A nanobody against a ParE-like toxin domain

A proline set within a helix was the most distinctive residue of the site, its nonpolar ring lying among aspartate, asparagine and lysine side chains, with a short strand nearby. The target was a type II toxin-antitoxin ParE-like toxin domain-containing protein from Actinomycetota, and the sequence used may be one domain of it. All structures here, and every gain, loss or tie, were computed rather than measured.

Target sequence: MEYQLKFHPAAAKDLFKLAKNSKALGQIIIDNHLPKIVGDPLNAGRRKKGDLSHIFGYNFNYQRVSYRILYQVENDTVRIIALGVHDVAYKKAKKRREQ

Starting nanobody: EVQLLESGGGLVQPGGSLRLSCAASGRTSSFSVMAWFRQAPGKERELVSEIWKGGDTNYADSVKGRFTISRDNSKNTLYLQMNSLKPEDTAVYYCNAKVLRNGRLSRYWGQGTLVTVSS

Predicted complex (target, then binder):
């Protein structure tokens, strides 16, 4: 199944801020991590449970910091809803999924 | 237009070595991952090895320790060094590349190069 990548507007801002702070981090998210997610969204991340039961979490480390990309999968759409350091991304996703 | 062209295939004896090349043209600087796949007659195409733009690599268990994938971004060329070749490695080897554009993952395939490992 071929998927289309979409961003919640606030998640697009999340990516922009990360890339402004580190061009290399922004580049590896765009070049490696987003393609892994859109290429196989049901397996690239892990489905969350509890309050985030409709959301997948994709984790990666960069320079010893743990980052997370949180997304939803609906039909052929992968919608990125939050990106950031582990705890911050989780809180953002919980708030944004209702928007 | 992106084009991928494989070369370096041929007939080799068991235990021998070959080096495959894949020359990429077009918008090659945006590739997120390049890979080698192979397909033996009557079998499904399988991933042999892949290399991500950041340098991360993966290998099929059947080729670990014998095959080495590498990439020269300045020449837009993907390589596969195949050592200790076995008859089971006989297949058409395909170059593959993926790029994320406009929210969709585009995939490109070469035409393949035949590797035959036989006495």
């Amino acid at each position: 199944m071929e998927y289309q990548l979409k961003f919640h507007p606030a998640a697009a801002k999340d990516l922009f801020k990360l890339a402004k702070n580190s061009k290399a981090l922004g580049q590896i998210i765009i070049d490696n991590h987003l393609p892994k997610i859109v290429g196989d969204p049901l397996n690239a991340g892990r489905r969350k449970k509890g309050d985030l039961s409709h959301i997948f979490g994709y984790n990666f480390n960069y320079q010893r910091v743990s980052y997370r990309i949180l997304y939803q999968v609906e039909n052929d759409t992968v919608r990125i809803i939050a990106l950031g350091v582990h705890d911050v991304a989780y809180k953002k996703a919980k708030k944004r999924r209702e928007q | 237009e992106v084009q991928l062209l494989e070369s370096g295939g041929g007939l080799v004896q068991p235990g021998g070595s070959l080096r495959l090349s894949c020359a990429a043209s077009g918008r090659t600087s945006s590739f997120s991952v390049m890979a080698w796949f192979r397909q033996a007659p009557g079998k499904e195409r399988e991933l042999v090895s892949e290399i991500w733009k950041g340098g991360d690599t993966n290998y099929a268990d059947s080729v670990k320790g014998r095959f080495t994938i590498s990439r020269d971004n300045s020449k837009n060329t993907l390589y596969l060094q195949m050592n200790s070749l076995k008859p089971e490695d006989t297949a058409v080897y395909y170059c593959n590349a993926k790029v994320l554009r406009n929210g969709r993952l585009s995939r490109y395939w070469g035409q393949g190069t035949l590797v035959t490992v036989s006495s």

Numbering ran sequentially along each chain, with no antibody scheme, and all mutations were in the nanobody. At the start, its CDR1 and CDR2 loops met the target helix around Asp31 to Lys36, while CDR3 touched the helix and reached the target strand at Gln4 and Leu5. The starting nanobody served as the current lead until a design outranked it.

The first design carried p.Ser32Ala/p.Gly103Ala/p.Arg107Ser. Ser32 in CDR1 had hydrogen-bonded to the backbone of target Asp31 and rested on target Pro35. In CDR3, Gly103 had paired backbones with target Leu5, and Arg107 had grazed target Gly39. The design ranked lower and had no reliable pose. Removing the serine hydroxyl or crowding the strand may have been responsible.

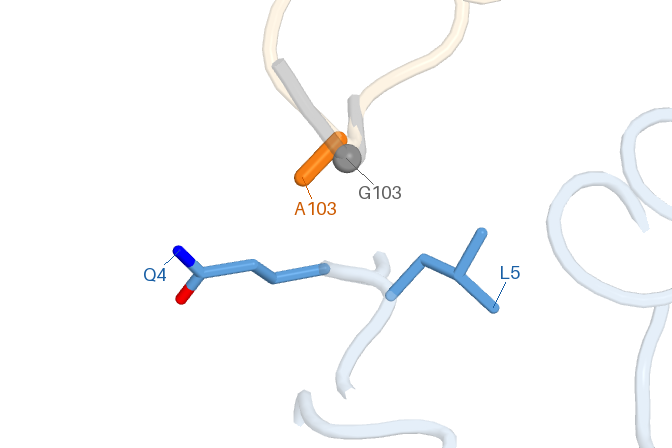
The p.Gly103Ala mutation beside target Gln4 and Leu5, with the old side chain gray, the new one orange and target residues blue. Throughout, dashed lines are the polar contacts of just the one model drawn; the discussion ignores those that don't recur across predictions.

The p.Ser32Ile/p.Trp52Phe design changed the same serine along with CDR2 Trp52, which had lain against target Asn32 and Lys36. Predicted binding was improved, and this became the current lead. Ile32 packed on target Pro35, and Phe52 reached that proline while keeping the tryptophan's partners. The backbones of Lys53 and Gly54 gained hydrogen bonds to target Asp31, and that of Gly55 to target Asn32, although Leu100 lost some helix packing and Arg104 its bond to target Gln4. The smaller ring may have let CDR2 settle closer while isoleucine covered the proline.

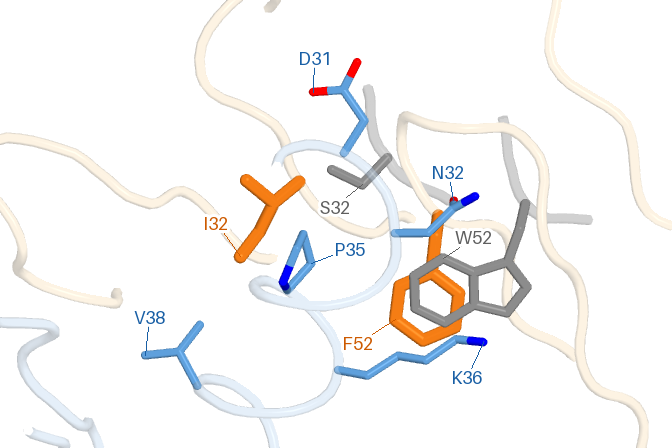
The p.Trp52Phe/p.Ser32Ile mutations with target Asp31, Asn32, Pro35, Lys36 and Val38.

In p.Gly54Arg/p.Leu105Phe, both original residues had bonded through their backbones, Gly54 to target Asp31 and Asn32, and CDR3 Leu105 to target Tyr3. This design ranked far lower, and its placement was uncertain. A glycine so close to the helix plausibly left no room for arginine, though the phenylalanine could also have interfered.

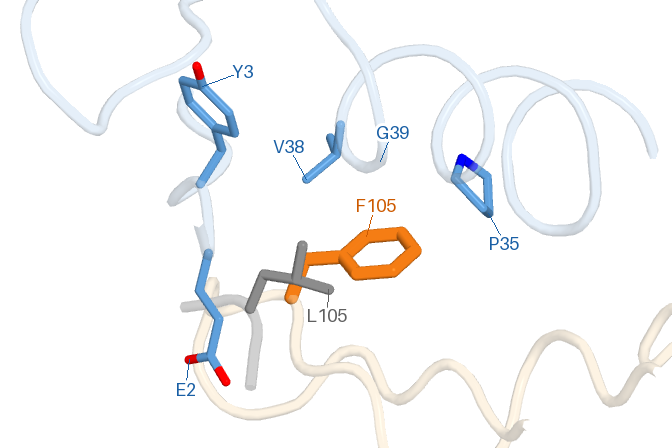
The p.Leu105Phe mutation near target Glu2, Tyr3, Pro35, Val38 and Gly39.

The p.Phe52Leu/p.Gly54Arg/p.Leu105Tyr design altered those two positions and also the ring that had covered target Asn32, Pro35 and Lys36. The predicted effect was strongly negative. No dependable pose emerged, and the loss of the flat ring could not be separated from the added bulk at 54 and 105.

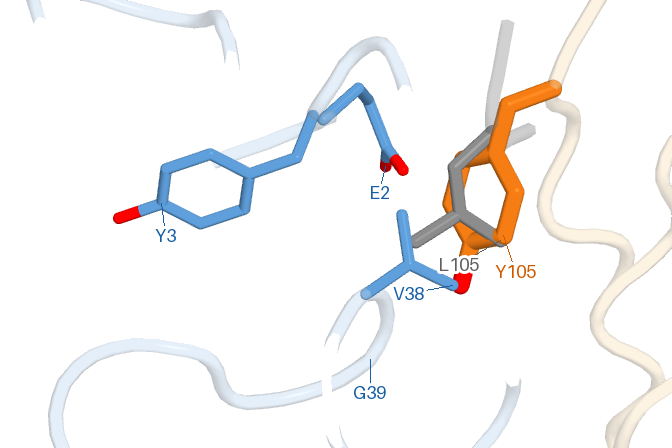
The p.Leu105Tyr variant laid onto the earlier pose, near target Glu2, Tyr3, Val38 and Gly39.

Two CDR3 side chains were shortened in p.Leu100Val/p.Arg104Ser. Leu100 had brushed target Leu5, while Arg104 had packed on target Gln4 and formed a salt bridge with target Asp76. The design was predicted to bind much worse and could not be placed with confidence. Serine lacks arginine's reach and charge, which may have loosened the loop's hold.

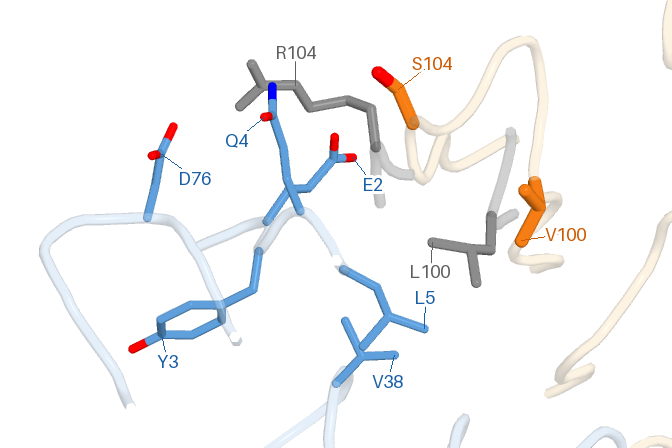
The p.Arg104Ser/p.Leu100Val mutations with target Gln4, Leu5, Val38 and Asp76.

With p.Ile32Thr/p.Gly103Leu, the residues replaced were the isoleucine on target Pro35 and the glycine paired with target Leu5. The result ranked lower. The pose shifted: Leu103 lay against target Phe7, and Thr32 only skimmed target Ile30, Asp31 and Pro35. Val33 and Leu100 gained packing on the helix, but Lys53, Gly54 and Gly55 lost their backbone bonds to it. The new nonpolar contacts apparently did not make up for the lost backbone fit.

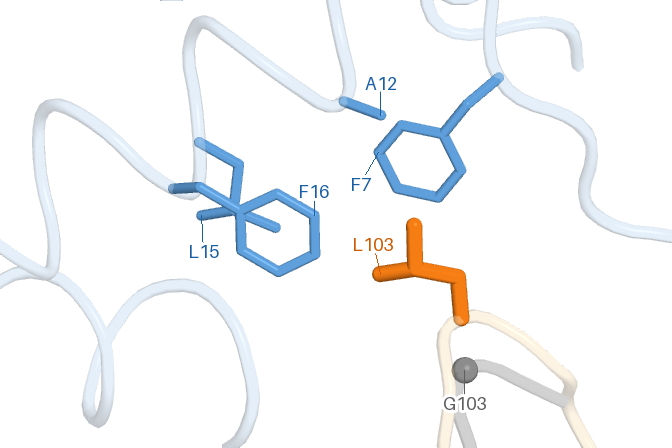
The p.Gly103Leu mutation, with the old binder laid onto the new pose, near target Phe7, Ala12, Leu15 and Phe16.

The p.Ile32Val/p.Leu105Met design exchanged nonpolar residues at the contact with target Pro35 and at the backbone bond to target Tyr3. It ranked higher and took over as the current lead. Val32 still packed on the proline, and Met105 kept the backbone bond while also reaching target Val38. Methionine's flexible, unbranched chain may have fitted this spot more easily, though the valine could have contributed.

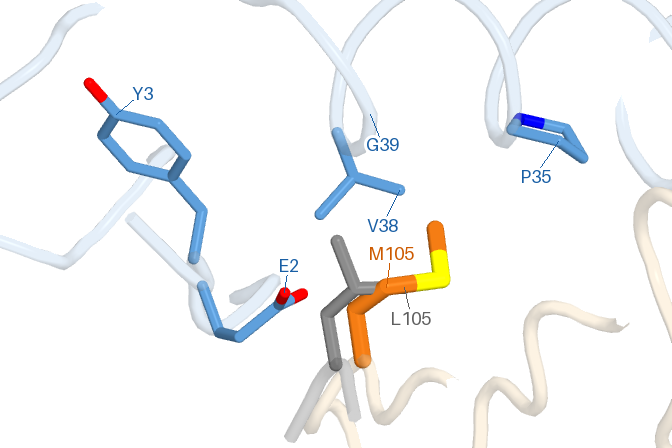
The p.Leu105Met mutation near target Glu2, Tyr3, Pro35, Val38 and Gly39.

Next came p.Lys53His/p.Ser106Lys. Lys53 had packed on target Asp31 and bonded to its backbone, whereas Ser106 in CDR3 had no lasting contact. Predicted binding was greatly reduced. His53 still touched the aspartate but lost the backbone bond, and Lys106 found no partner. A mostly neutral histidine may have suited the acidic neighbor less than lysine, but the contacts did not fully explain so large a drop.

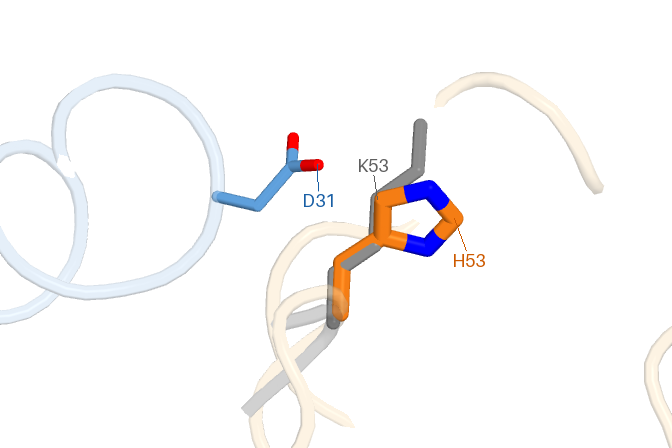
The p.Lys53His mutation beside target Asp31.

In p.Phe52Ile/p.Asn102Ser, the ring over target Asn32, Pro35 and Lys36 was replaced along with a CDR3 asparagine that had no steady partner in the current lead. The design ranked far lower, with no trustworthy pose. Branched isoleucine probably could not cover the helix as a flat ring had.

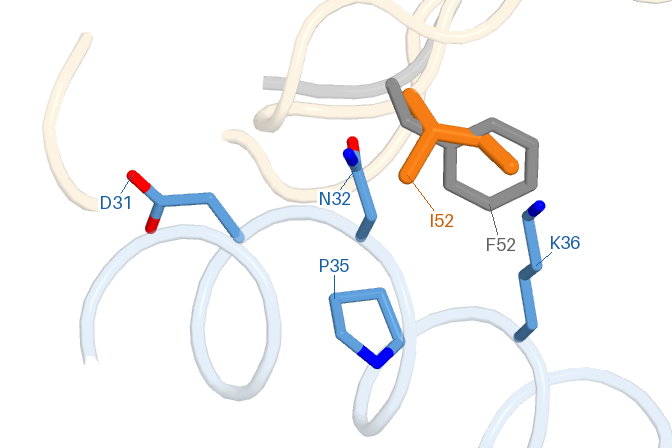
The p.Phe52Ile variant laid onto the earlier pose, with target Asp31, Asn32, Pro35 and Lys36.

The p.Ser30Asn/p.Asn102Asp design changed a CDR1 residue and a CDR3 residue, neither in steady contact with the target. Predicted binding was essentially unchanged, and the current lead was kept. The new side chains also stayed clear of the target, which probably explained why even an added charge mattered little.

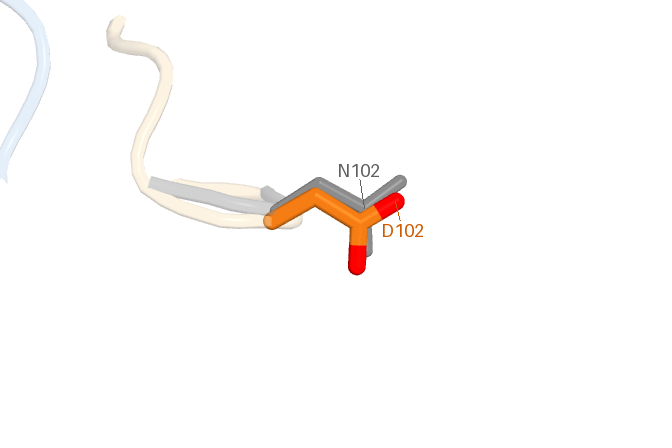
The p.Asn102Asp mutation, with no target residue close enough to be drawn.

The p.Phe52Leu/p.Arg107Tyr design removed the ring on the helix and an arginine that, in the current lead, packed and formed a salt bridge with target Glu2. The predicted effect was negative and large. The pose was unresolved, perhaps because contacts with the helix and with the start of the target chain were weakened together.

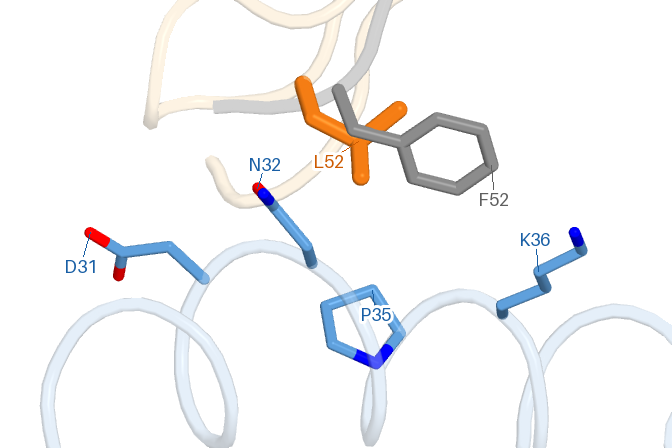
The p.Phe52Leu mutation with target Asp31, Asn32, Pro35 and Lys36.

In p.Met105Ala/p.Arg107Tyr, the same arginine was changed together with the methionine that had bonded to target Tyr3 and packed on target Val38. This design was predicted to bind much worse. Ala105 lost both contacts and made a backbone hydrogen bond to target Gln4 instead, while Tyr107 lay on target Glu2 without a salt bridge. Lost nonpolar reach and lost charge pairing were both plausible causes.

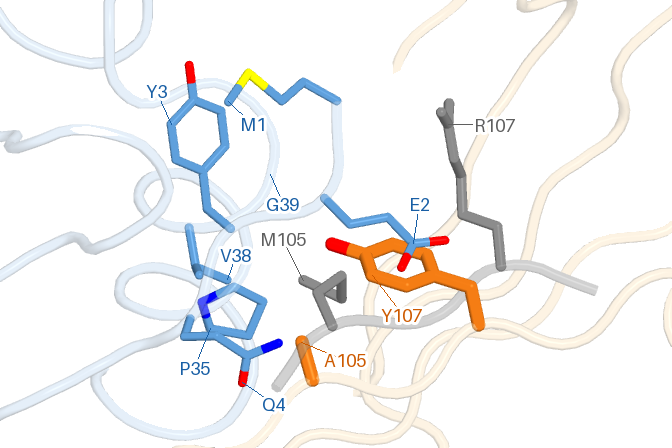
The p.Met105Ala/p.Arg107Tyr mutations with target Glu2, Tyr3, Gln4 and Val38.

Two glycines received side chains in p.Gly54Arg/p.Gly103Asp. Gly54 had bonded to target Asp31 and Asn32, and Gly103 to target Leu5. The design ranked far lower and lacked a credible pose. Backbone hydrogen bonds need a close approach, which either side chain might have obstructed.

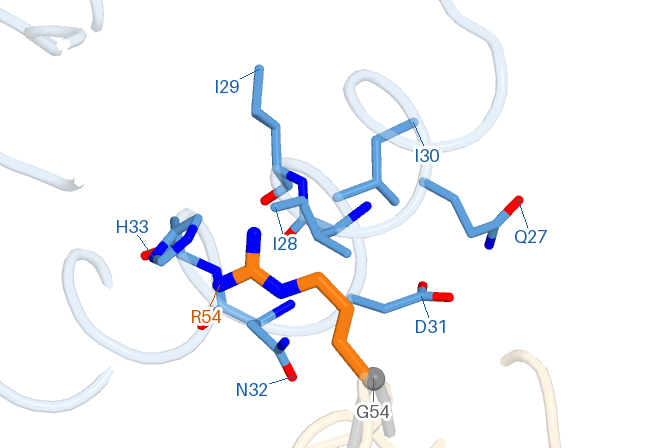
The p.Gly54Arg variant laid onto the earlier pose, beside target residues Gln27 to His33.

The p.Phe52Asn/p.Gly54Asp/p.Met105Phe design changed the ring on target Pro35, the glycine against target Asp31 and Asn32, and the methionine on target Val38. Predicted binding was sharply reduced, and no placement was convincing. Asparagine offered little nonpolar surface for the proline, and the new aspartate may have been both crowded and repelled by target Asp31.

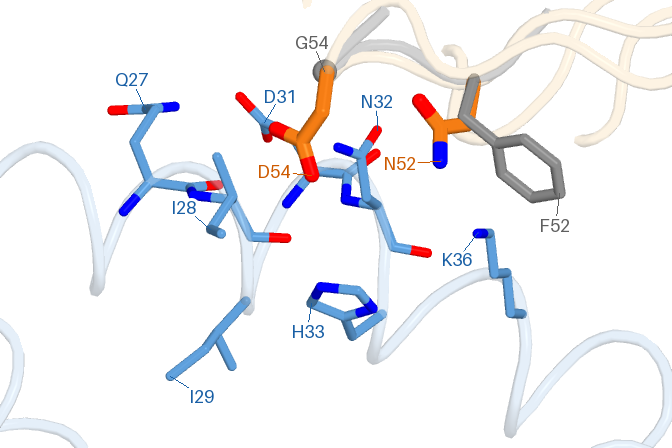
The p.Phe52Asn/p.Gly54Asp variant laid onto the earlier pose, near target Gln27, Asp31, Asn32 and Lys36.

In p.Val33Asp/p.Gly54His, CDR1 Val33 had made only glancing contact with target Pro35, and Gly54 had held its backbone bonds to the helix. The predicted effect was strongly negative, again without a reliable pose. Positive, negative and largely neutral side chains at 54 had now all accompanied large drops, suggesting a problem of space or backbone shape. A charge beside the proline may have added to it.

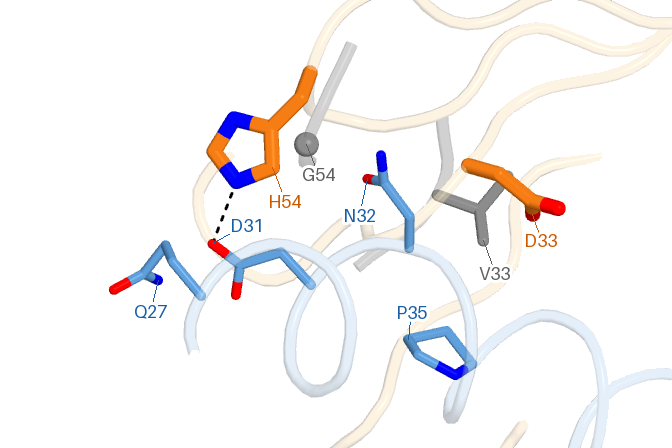
The p.Gly54His/p.Val33Asp mutations with target Gln27, Asp31, Asn32 and Pro35.

The p.Ser30Asn/p.Phe52Tyr design altered the noncontacting serine and added a hydroxyl to the ring over target Asn32, Pro35 and Lys36. It ranked about level with the current lead and was not carried forward. Tyr52 kept those partners and Asn30 had none, although Met105 lost its contacts with target Tyr3 and Val38. Set beside the leucine, isoleucine and asparagine variants, this suggested that an aromatic ring was what position 52 needed.

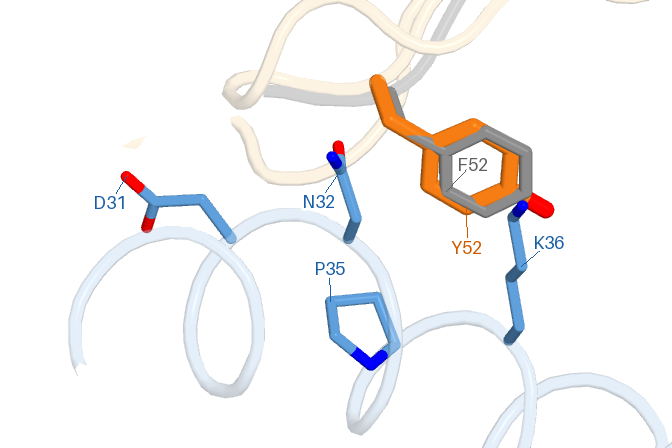
The p.Phe52Tyr mutation with target Asp31, Asn32, Pro35 and Lys36.

In p.Val32Ile/p.Lys98Arg/p.Ser106Thr, Val32 had packed on target Pro35, CDR3 Lys98 had grazed target Gly39, and Ser106 had no steady contact. The design was predicted to bind better and became the current lead. Ile32 touched target Asp31 as well as the proline, Arg98 and Thr106 made no lasting contacts, and Met105 lost its hold on target Tyr3 and Val38. The extra carbon at 32 may have helped, but an earlier gain had included the reverse swap, so the contacts left the cause unsettled.

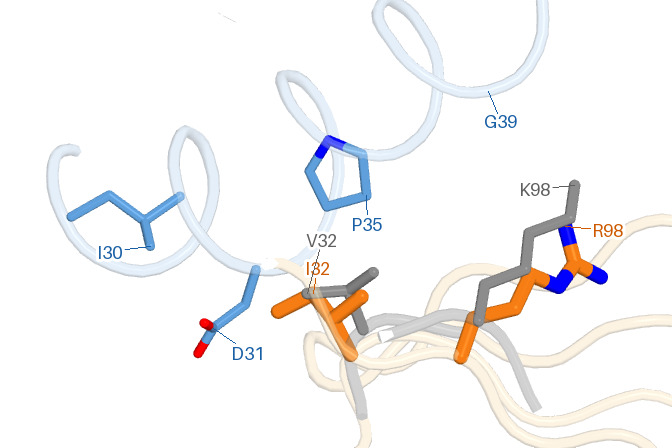
The p.Val32Ile/p.Lys98Arg mutations with target Ile30, Asp31, Pro35 and Gly39.

The p.Ile32Asn/p.Arg104His/p.Arg107Tyr design replaced the isoleucine on target Asp31 and Pro35, the arginine on target Gln4 and the arginine paired with target Glu2. It ranked lower. The binder's new asparagine made only slight contact with the helix, His104 just reached target Glu2, and Tyr107 packed on that glutamate with no salt bridge. CDR2 Asp56 also lost a backbone hydrogen bond to target Asn32. Looser cover of the proline and the loss of positive charge probably each played a part.

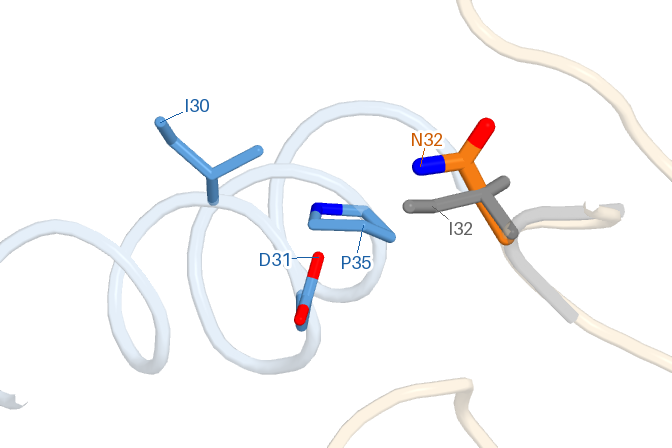
The p.Ile32Asn mutation with target Ile30, Asp31 and Pro35.

The best design overall was the one produced by p.Val32Ile/p.Lys98Arg/p.Ser106Thr. Relative to the start it carried p.Ser32Ile/p.Trp52Phe/p.Lys98Arg/p.Leu105Met/p.Ser106Thr, ranked far higher and had a confidently predicted interface.

Final sequence: EVQLLESGGGLVQPGGSLRLSCAASGRTSSFIVMAWFRQAPGKERELVSEIFKGGDTNYADSVKGRFTISRDNSKNTLYLQMNSLKPEDTAVYYCNARVLRNGRMTRYWGQGTLVTVSS

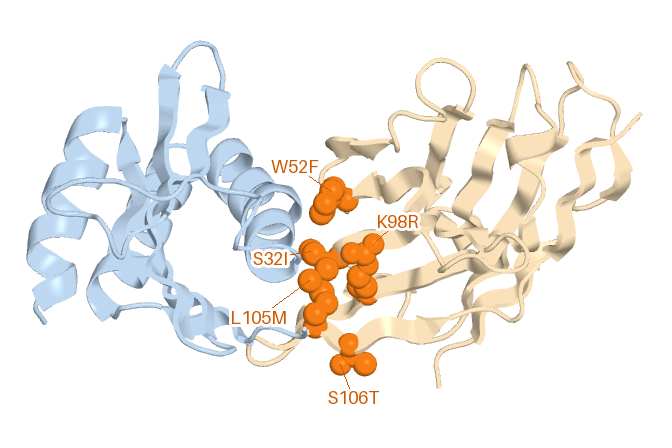
The whole final complex, with the target pale blue, the binder pale orange and side chains that differ from the start as orange spheres.

No mutation was tested alone, so the preferences were inferred from patterns across designs. On the helix, the predictions favored covering target Pro35 with isoleucine or valine at binder position 32 and phenylalanine at 52, where tyrosine was also tolerated. They favored Lys53 against target Asp31, and glycine at 54 so that the CDR2 backbone could bond to target Asp31 and Asn32. In the final model, Gly55 and Asp56 also bonded to that asparagine, and Asp56 formed a salt bridge with target Lys36.

In CDR3, the predictions favored Gly103 paired with target Leu5, nonpolar Leu100 on target Val38, and long, positive arginines at 104 and 107 against target Gln4 and Glu2. Methionine was favored at 105, although its contacts did not persist. The changes to avoid, on these predictions, were any side chain at 54 or 103, a nonaromatic residue at 52, a small or polar one at 32, alanine or a ring at 105, and loss of the positive charge at 53, 104 or 107.